Q: The target is spore-associated protein A, or possibly one domain of it: MSAFGRNLTRLAVAASAVAALGVAVPSTPAAAASATVCGTGYEFVDAKALPSATNRSATLFFYMKGNSACAILDNNTTGGANYMDLQMWPGDNKAAGERDKGNFSEYAGPVHSSTLASGGRCVGISALMKNEAGTANLFNWTGGYVFSVDNSSSECA

The starting binder is a nanobody: ELQLVESGGGLVQAGGSLTVSCAASGRTSNINTMGWSRQAPGKERELVAGISDEGITFYADTVKGRFTISRDNAKNTLYLQMNSLKPEDTAMYYCAAVQKLSEGLLRRYWGQGTQVTVSG

Predicted starting complex, target first:
């Protein structure tokens, strides 16, 4: 579902000209990280370099608006498209989440999720990226975020 | 509690420059990310720029190339250098910070805002 919105917005500009010719174009990191891709009113929460700060193949950007969360996985490699698979879900309910997967030159996502879960506010996230040849993972990361709610317990199991 | 206080707003002529600052005080440990949002009258608040504790930045498309975000972690101070200002940049500018309370547990704080008005 979310793949159509991101693909239409970004791939219509890049894919119609670049992917068809097979020429790697240096990405402009700024376009991929814009909060407007998530929708109006989202606020910045976190940016995580993947697989690490010193080996940054991608950046996970995480935003929130009220009880809604949005994640974007920015492609920070040079060259063309990489297989990227980004998923986010409320609590432990992976089936209720959104997933965006495919070969992307600029970013995967946005994926949205409610942050509301039994016993608190939290989301789970998984992010996977392969090299351009598709022969090896650059990373396969799973994590999430838990949020304080009026001093209540933040158990999200 | 962590407190954020913005300063440096004011009236500036179109094409001019301005730096706004945000000082964090109180419980300043483990400030993970900081950023700027702005709200013009009658509009929703919008993200302008953000920076992580490791220096990863982003900018809204409307300000890229004109604005620069930076932070001084030793002083717990966030800056936004705004160049080539346009009347459309007129807004209340809010500082935000996200503090890591424990592993995976984050809390966002807002400042009260500083007004930037671009005339001409």
């Amino acid at each position: 579902m979310s793949a159509f919105g991101r693909n239409l917005t970004r791939l219509a500009v890049a894919a119609s000209a670049v992917a068809a010719l097979g020429v790697a174009v240096p990405s402009t990191p700024a376009a991929a990280a814009s909060a407007t891709v998530c929708g109006t009113g989202y606020e910045f929460v976190d940016a995580k370099a993947l697989p690490s700060a010193t080996n940054r193949s991608a950046t996970l950007f995480f935003y929130m608006k009220g009880n809604s969360a949005c994640a974007i996985l920015d492609n920070n490699t040079t060259g063309g498209a990489n297989y990227m698979d980004l998923q986010m879900w409320p609590g432990d309910n992976k089936a209720a989440g959104e997933r965006d997967k495919g070969n992307f030159s600029e970013y995967a996502g946005p994926v949205h999720s409610s942050t509301l879960a039994s016993g608190g506010r939290c989301v789970g996230i998984s992010a996977l990226m392969k090299n351009e040849a598709g022969t090896a993972n650059l990373f396969n990361w799973t994590g999430g975020y838990v949020f304080s709610v009026d001093n209540s317990s933040s158990e999200c199991a | 509690e962590l407190q954020l206080v913005e300063s440096g707003g004011g009236l500036v002529q179109a094409g001019g420059s301005l730096t706004v600052s945000c000082a964090a005080s109180g419980r300043t440990s483990n400030i993970n990310t900081m950023g700027w949002s702005r709200q013009a009258p009658g509009k929703e608040r919008e993200l302008v720029a953000g920076i992580s504790d490791e220096g990863i930045t982003f900018y809204a498309d409307t300000v890229k190339g004109r604005f620069t975000i930076s932070r001084d972690n030793a002083k717990n101070t966030l800056y936004l250098q705004m160049n080539s200002l346009k009347p459309e940049d007129t807004a209340m500018y809010y500082c935000a910070a996200v503090q890591k309370l424990s592993e995976g547990l984050l809390r966002r704080y807002w400042g009260q805002g500083t007004q930037v008005t671009v005339s001409g």

Where does it sit?

A: Mainly on target strands: Glu43 to Ala49, a patch including Phe61 and Tyr63, and Gly144 to Ser148. Numbering is sequential along each chain, with no antibody scheme. All structures and outcomes here are predictions, so experiments could disagree.

Q: Is binding gained or reduced with Asn32Lys/Arg108Lys?

A: Reduced, in the prediction. In CDR1, Lys32 turns a hydrogen bond with target Asp46 into a salt bridge. In CDR3, Lys108 trades arginine's packing against target Glu43 for a hydrogen bond to the Phe44 backbone. The lost packing may outweigh those gains.

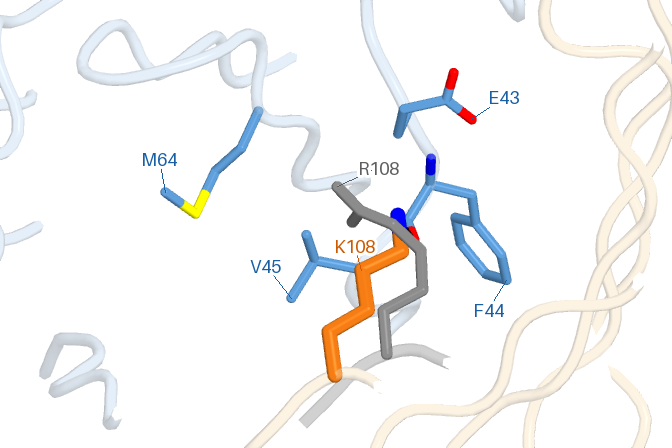
Arg108Lys, with the old side chain gray, the new one orange, and target Glu43, Phe44 and Val45 blue. Each close-up shows one of several predicted models, with close polar atoms joined by dashes; the description keeps to bonds found in a majority of the models.

Q: Does Asn32Asp/Ser52Gly leave affinity intact?

A: No, predicted affinity drops sharply, and no reliable pose emerges. Asp32 may repel target Asp46, the asparagine's former partner. CDR2's Ser52 only grazes target Ala47, though glycine could loosen that loop.

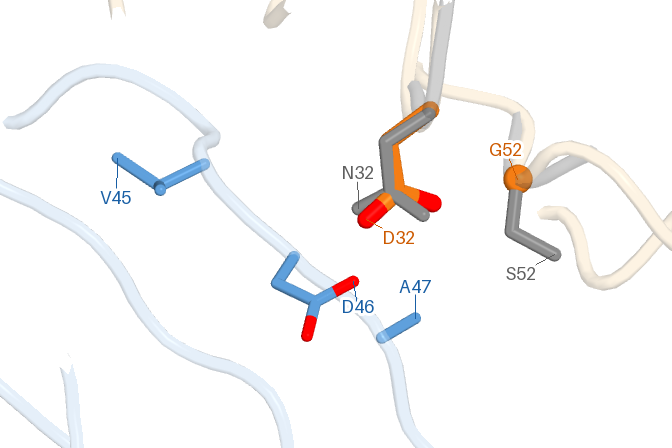
Asn32Asp/Ser52Gly overlaid on the earlier pose, beside target Asp46 and Ala47.

Q: Up, down, or flat: binding after Gly104Leu/Leu106Ala?

A: Far down in the model, with the binder's placement uncertain. Both original CDR3 residues make backbone hydrogen bonds to target Val146, and Leu106 rests against target Tyr145. Alanine probably covers that ring poorly.

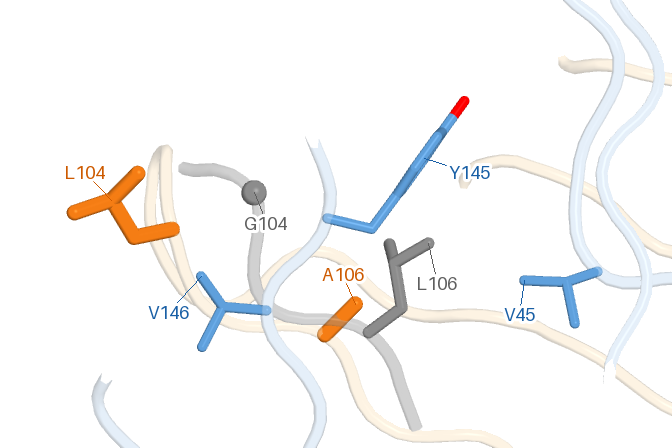
Gly104Leu/Leu106Ala near target Val45, Tyr145 and Val146.

Q: In your view, does Thr33Phe/Gly104Met push affinity up or down?

A: Steeply down, as computed, without a dependable pose. CDR1's Thr33 nestles against target Phe44 to Asp46 and hydrogen-bonds to the Val45 backbone, so phenylalanine may not fit. Met104 might also disturb backbone pairing with target Val146.

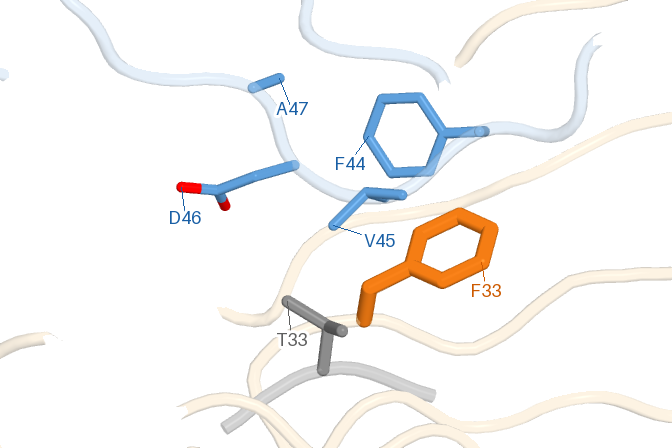
Thr33Phe beside target Phe44, Val45 and Asp46.

Q: Does Leu106His/Arg108His gain or lose binding?

A: A large loss is predicted, in a different pose. His106 keeps its contacts with target Tyr145 and Val146 and adds a backbone bond to Gly144. His108 leans on target Val45 instead of Glu43; being mostly neutral, it may suit that acid less than arginine does.

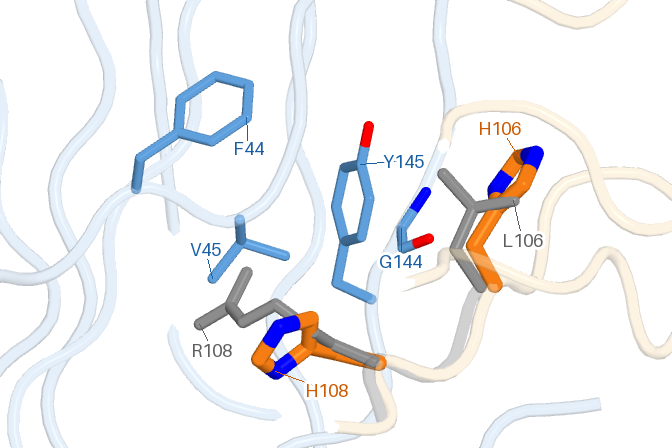
Leu106His/Arg108His near target Val45 and Tyr145, with the old binder overlaid on the new pose.

Q: Does affinity survive Ile56Val/Arg108Gly?

A: No, modelled affinity plunges and the pose is unresolved. CDR2's Ile56 sits among target Ala47, Ala49, Arg56, Thr59 and Phe61, while Arg108 lies against target Glu43. Trimming both plausibly weakens separate footholds.

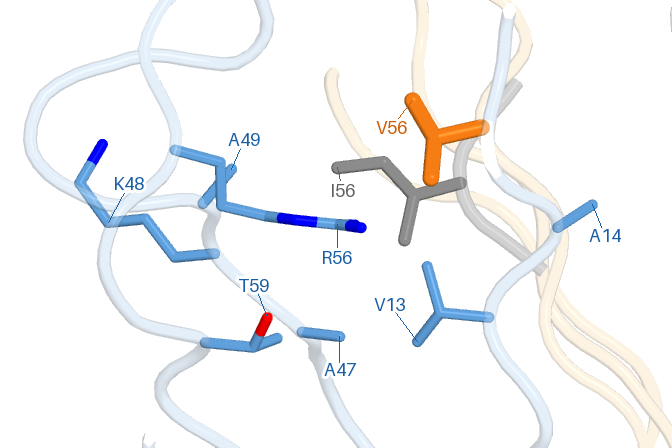
Ile56Val among target Ala47, Ala49, Arg56 and Thr59.

Q: Up, down, or flat after Val98Ser/Arg108His?

A: Far down, by prediction. CDR3's Ser98 exchanges nonpolar contact with target Val45 for a hydrogen bond to its backbone, and His108 only skims the surface. Framework Ser37 and Glu44 also lose hold of target Glu43 and Thr40, suggesting wider loosening.

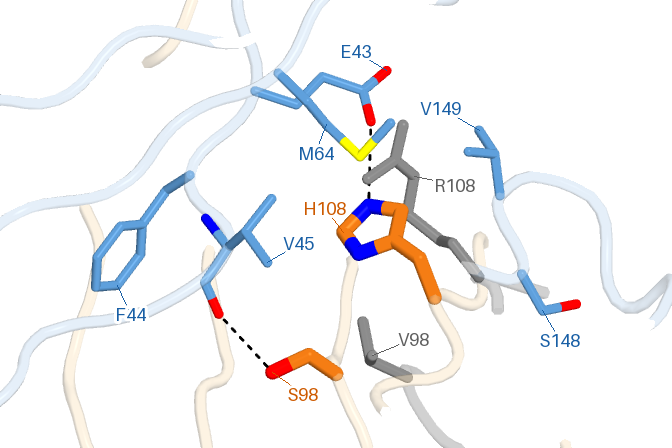
Val98Ser/Arg108His near target Glu43, Phe44 and Val45.

Q: Which way would you say Gly50Leu/Glu54Trp pushes affinity?

A: Strongly down in the calculation, with no trustworthy pose. In the starting design, still the running best, these CDR2 residues just brush target Phe44 and Ala53 respectively. Light contact need not mean room for bulky replacements.

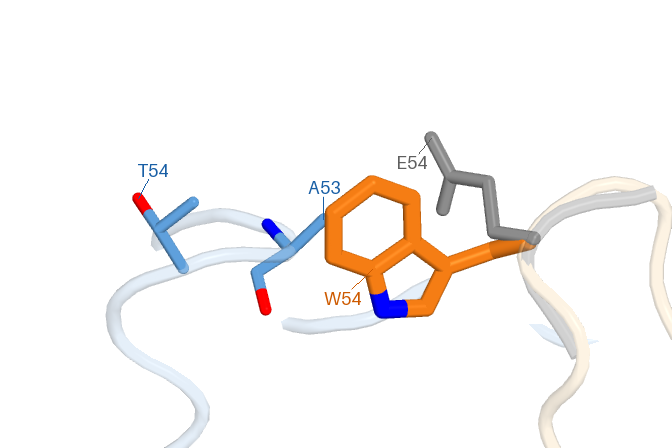
Glu54Trp overlaid on the earlier pose, near target Ala53 and Thr54.

Q: Is binding gained or reduced with Asn32Lys/Gly104Asn?

A: Gained, as predicted, making this the running best. Lys32 again forms a salt bridge with target Asp46, and Asn104 preserves the backbone bond to target Val146. Charge pairing plausibly helps, which would implicate Arg108Lys in the first mutant, but no swap is isolated.

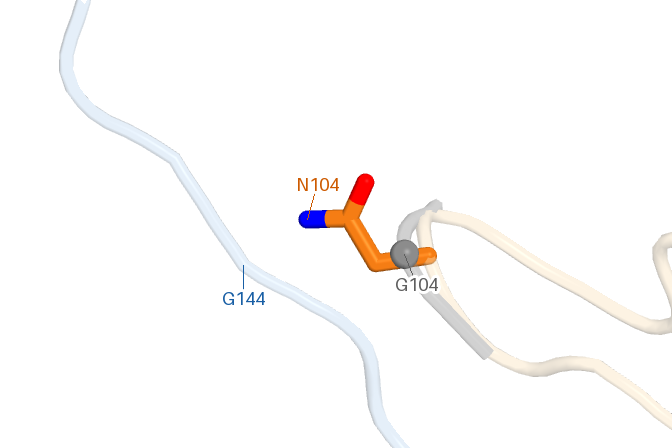
Gly104Asn beside target Gly144.

Q: On that background, does Thr33Ser/Tyr59Asn leave affinity unchanged?

A: No, predicted affinity increases, and both swaps are kept. Ser33 retains contact with target Phe44 and its bond to the Val45 backbone, while shedding other packing. Its smaller size may let neighbours approach: Lys32 now presses against target Asp46, and Ser52 hydrogen-bonds to the target's Ala47 backbone. CDR2 position 59 hardly reaches target Ser34 either way.

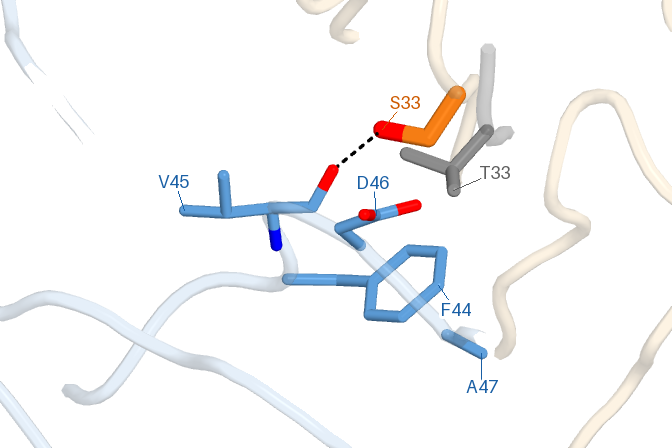
Thr33Ser beside target Phe44 through Ala47.

Q: Up, down, or flat: binding after Ser52Leu/Val98Leu?

A: Far down, as modelled, and the pose shifts. Leu52 still touches target Ala47 but lacks serine's hydrogen-bonding hydroxyl. Leu98 reaches target Asp46 as well as Val45, while binder Ser33, Ser37 and Leu47 lose contacts. The extra bulk may displace the binder.

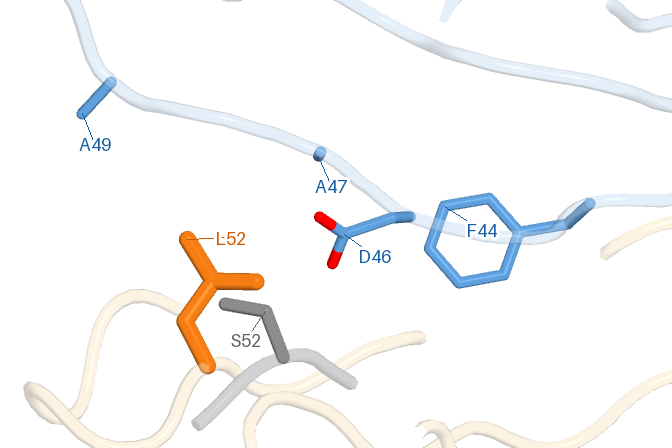
Ser52Leu near target Phe44, Asp46 and Ala47.

Q: What's your reading of Gly55Asp/Phe58Ala: affinity up or down?

A: Up, by prediction, giving a new running best. In CDR2, Asp55, like the glycine, has no lasting target contact. Ala58 gives up target Tyr63 but keeps Phe44 and Phe61, and binder Ser52 now reaches Phe44 too. Removing the ring may allow a closer fit.

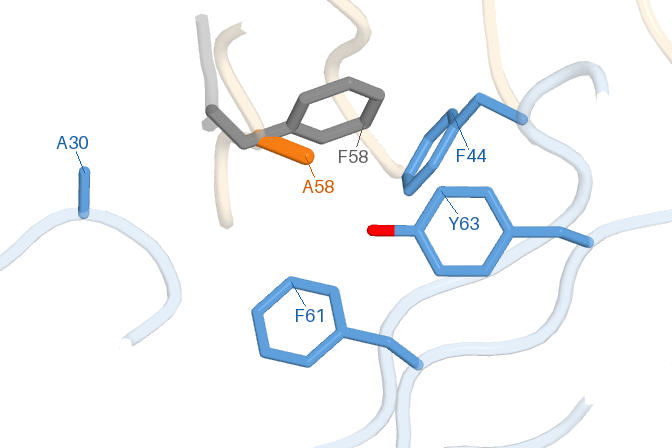
Phe58Ala facing target Phe44, Phe61 and Tyr63.

Q: Is binding gained or reduced with Asn30Gly/Asn59Tyr?

A: Neither; predicted binding is about the same, and the running best stands. CDR1 position 30 makes no steady contact, and position 59 still only grazes target Ser34. Since restoring tyrosine seems to matter little, Thr33Ser probably drives the earlier gain.

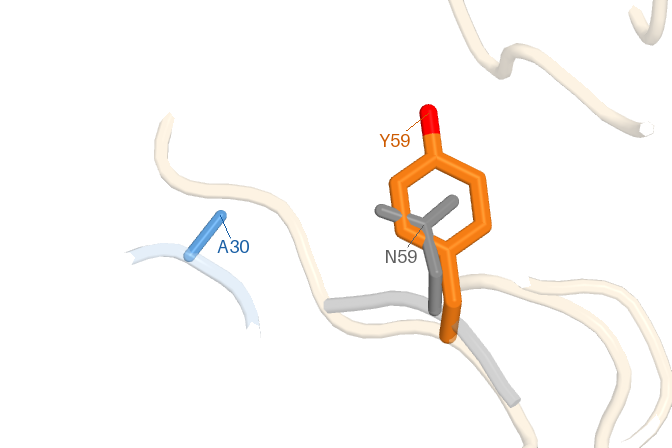
Asn59Tyr near target Ala30.

Q: Does Ser33Leu/Gly50Trp leave affinity intact?

A: No, computed affinity falls heavily. Leu33 spreads over target Phe44 to Asp46, and Trp50 meets the target's aromatic patch, hydrogen-bonding to Tyr63. Yet binder positions 33 and 52 lose their bonds to the target backbone, which the added packing apparently cannot replace.

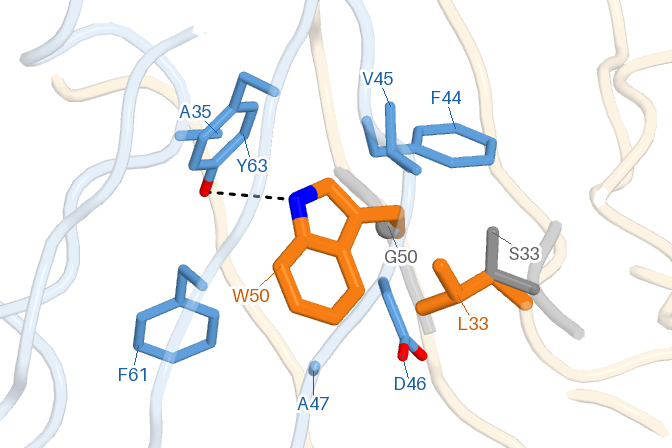
Ser33Leu/Gly50Trp among target Phe44, Val45, Phe61 and Tyr63.

Q: Up, down, or flat after Ile56Val/Leu101Tyr?

A: Down, in the model. The shorter Val56 holds target Ala47, Arg56 and Phe61 but loses Lys48, Ala49 and Thr59. CDR3 position 101 has no stable contact before or after, so valine is the likelier cause.

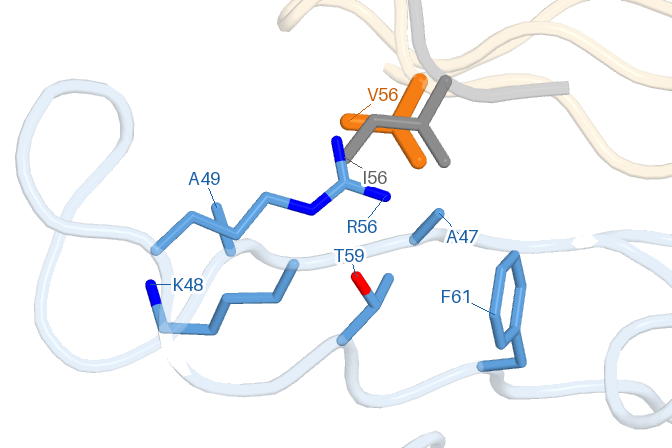
Ile56Val beside target Ala47, Lys48, Ala49 and Thr59.

Q: Would you expect Lys32Arg/Gly50Arg to push affinity up or down?

A: Sharply down, according to the prediction, with no settled pose. Arg32 could in principle keep lysine's salt bridge to target Asp46. Suspicion therefore falls on Arg50, which puts bulk and charge where glycine lies near target Phe44.

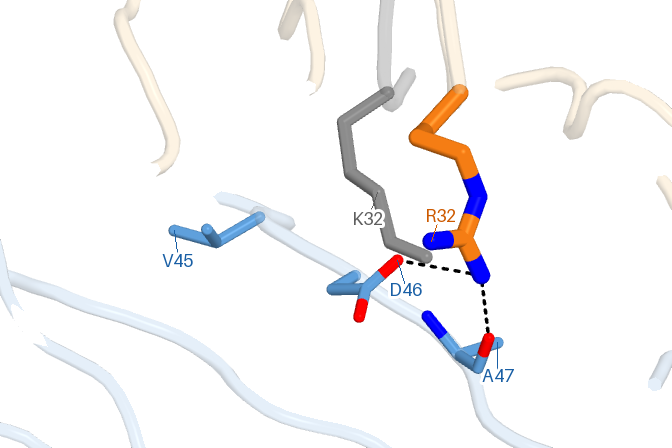
Lys32Arg near target Val45, Asp46 and Ala47.

Q: Is binding gained or reduced with Glu54Met/Ile56Trp?

A: Reduced, as computed. Met54 forfeits glutamate's hydrogen bond to the target's Ala49 backbone. Trp56, though larger, loses target Lys48, Thr59 and Phe61, suggesting a shape mismatch. Binder Ser52 also loses its bond to target Ala47.

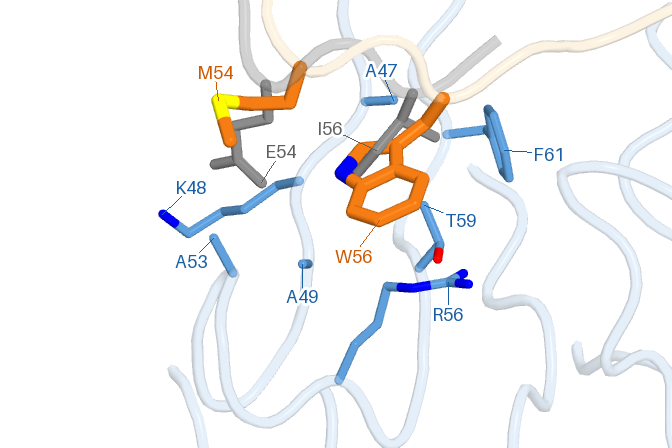
Glu54Met/Ile56Trp near target Ala49, Ala53, Thr59 and Phe61.

Q: Which design is best overall?

A: The one carrying Asn32Lys/Thr33Ser/Gly55Asp/Phe58Ala/Tyr59Asn/Gly104Asn, with a confidently modelled interface and far better predicted binding than the start: ELQLVESGGGLVQAGGSLTVSCAASGRTSNIKSMGWSRQAPGKERELVAGISDEDITANADTVKGRFTISRDNAKNTLYLQMNSLKPEDTAMYYCAAVQKLSENLLRRYWGQGTQVTVSG

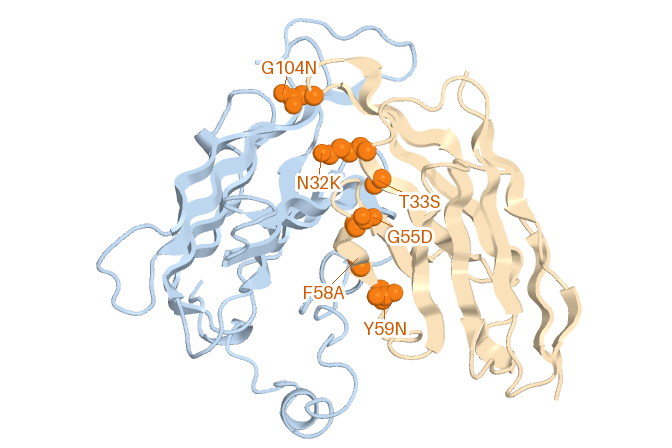
The final complex, with the target pale blue, the binder pale orange and changed side chains as orange spheres.

Q: What does this target want from a binder?

A: The predictions favor a close fit with hydrogen bonds to the target's backbone. Binder Ser33, Ser52 and Glu54 supply these through polar side chains, while Asn104 and Leu106 pair backbone to backbone with the target's Val146 strand. They also favor lysine at 32 opposite target Asp46, isoleucine at 56, a small residue at 58, nonpolar packing from Val98, Leu105 and Leu106, and Arg108 against target Glu43, alongside framework Ser37 and Trp110.

They disfavor bulk at binder positions 33, 50 and 52, an acid at 32, resizing Ile56, and replacing Leu106 or Arg108. Because the swaps come in pairs, each single-position preference remains an inference.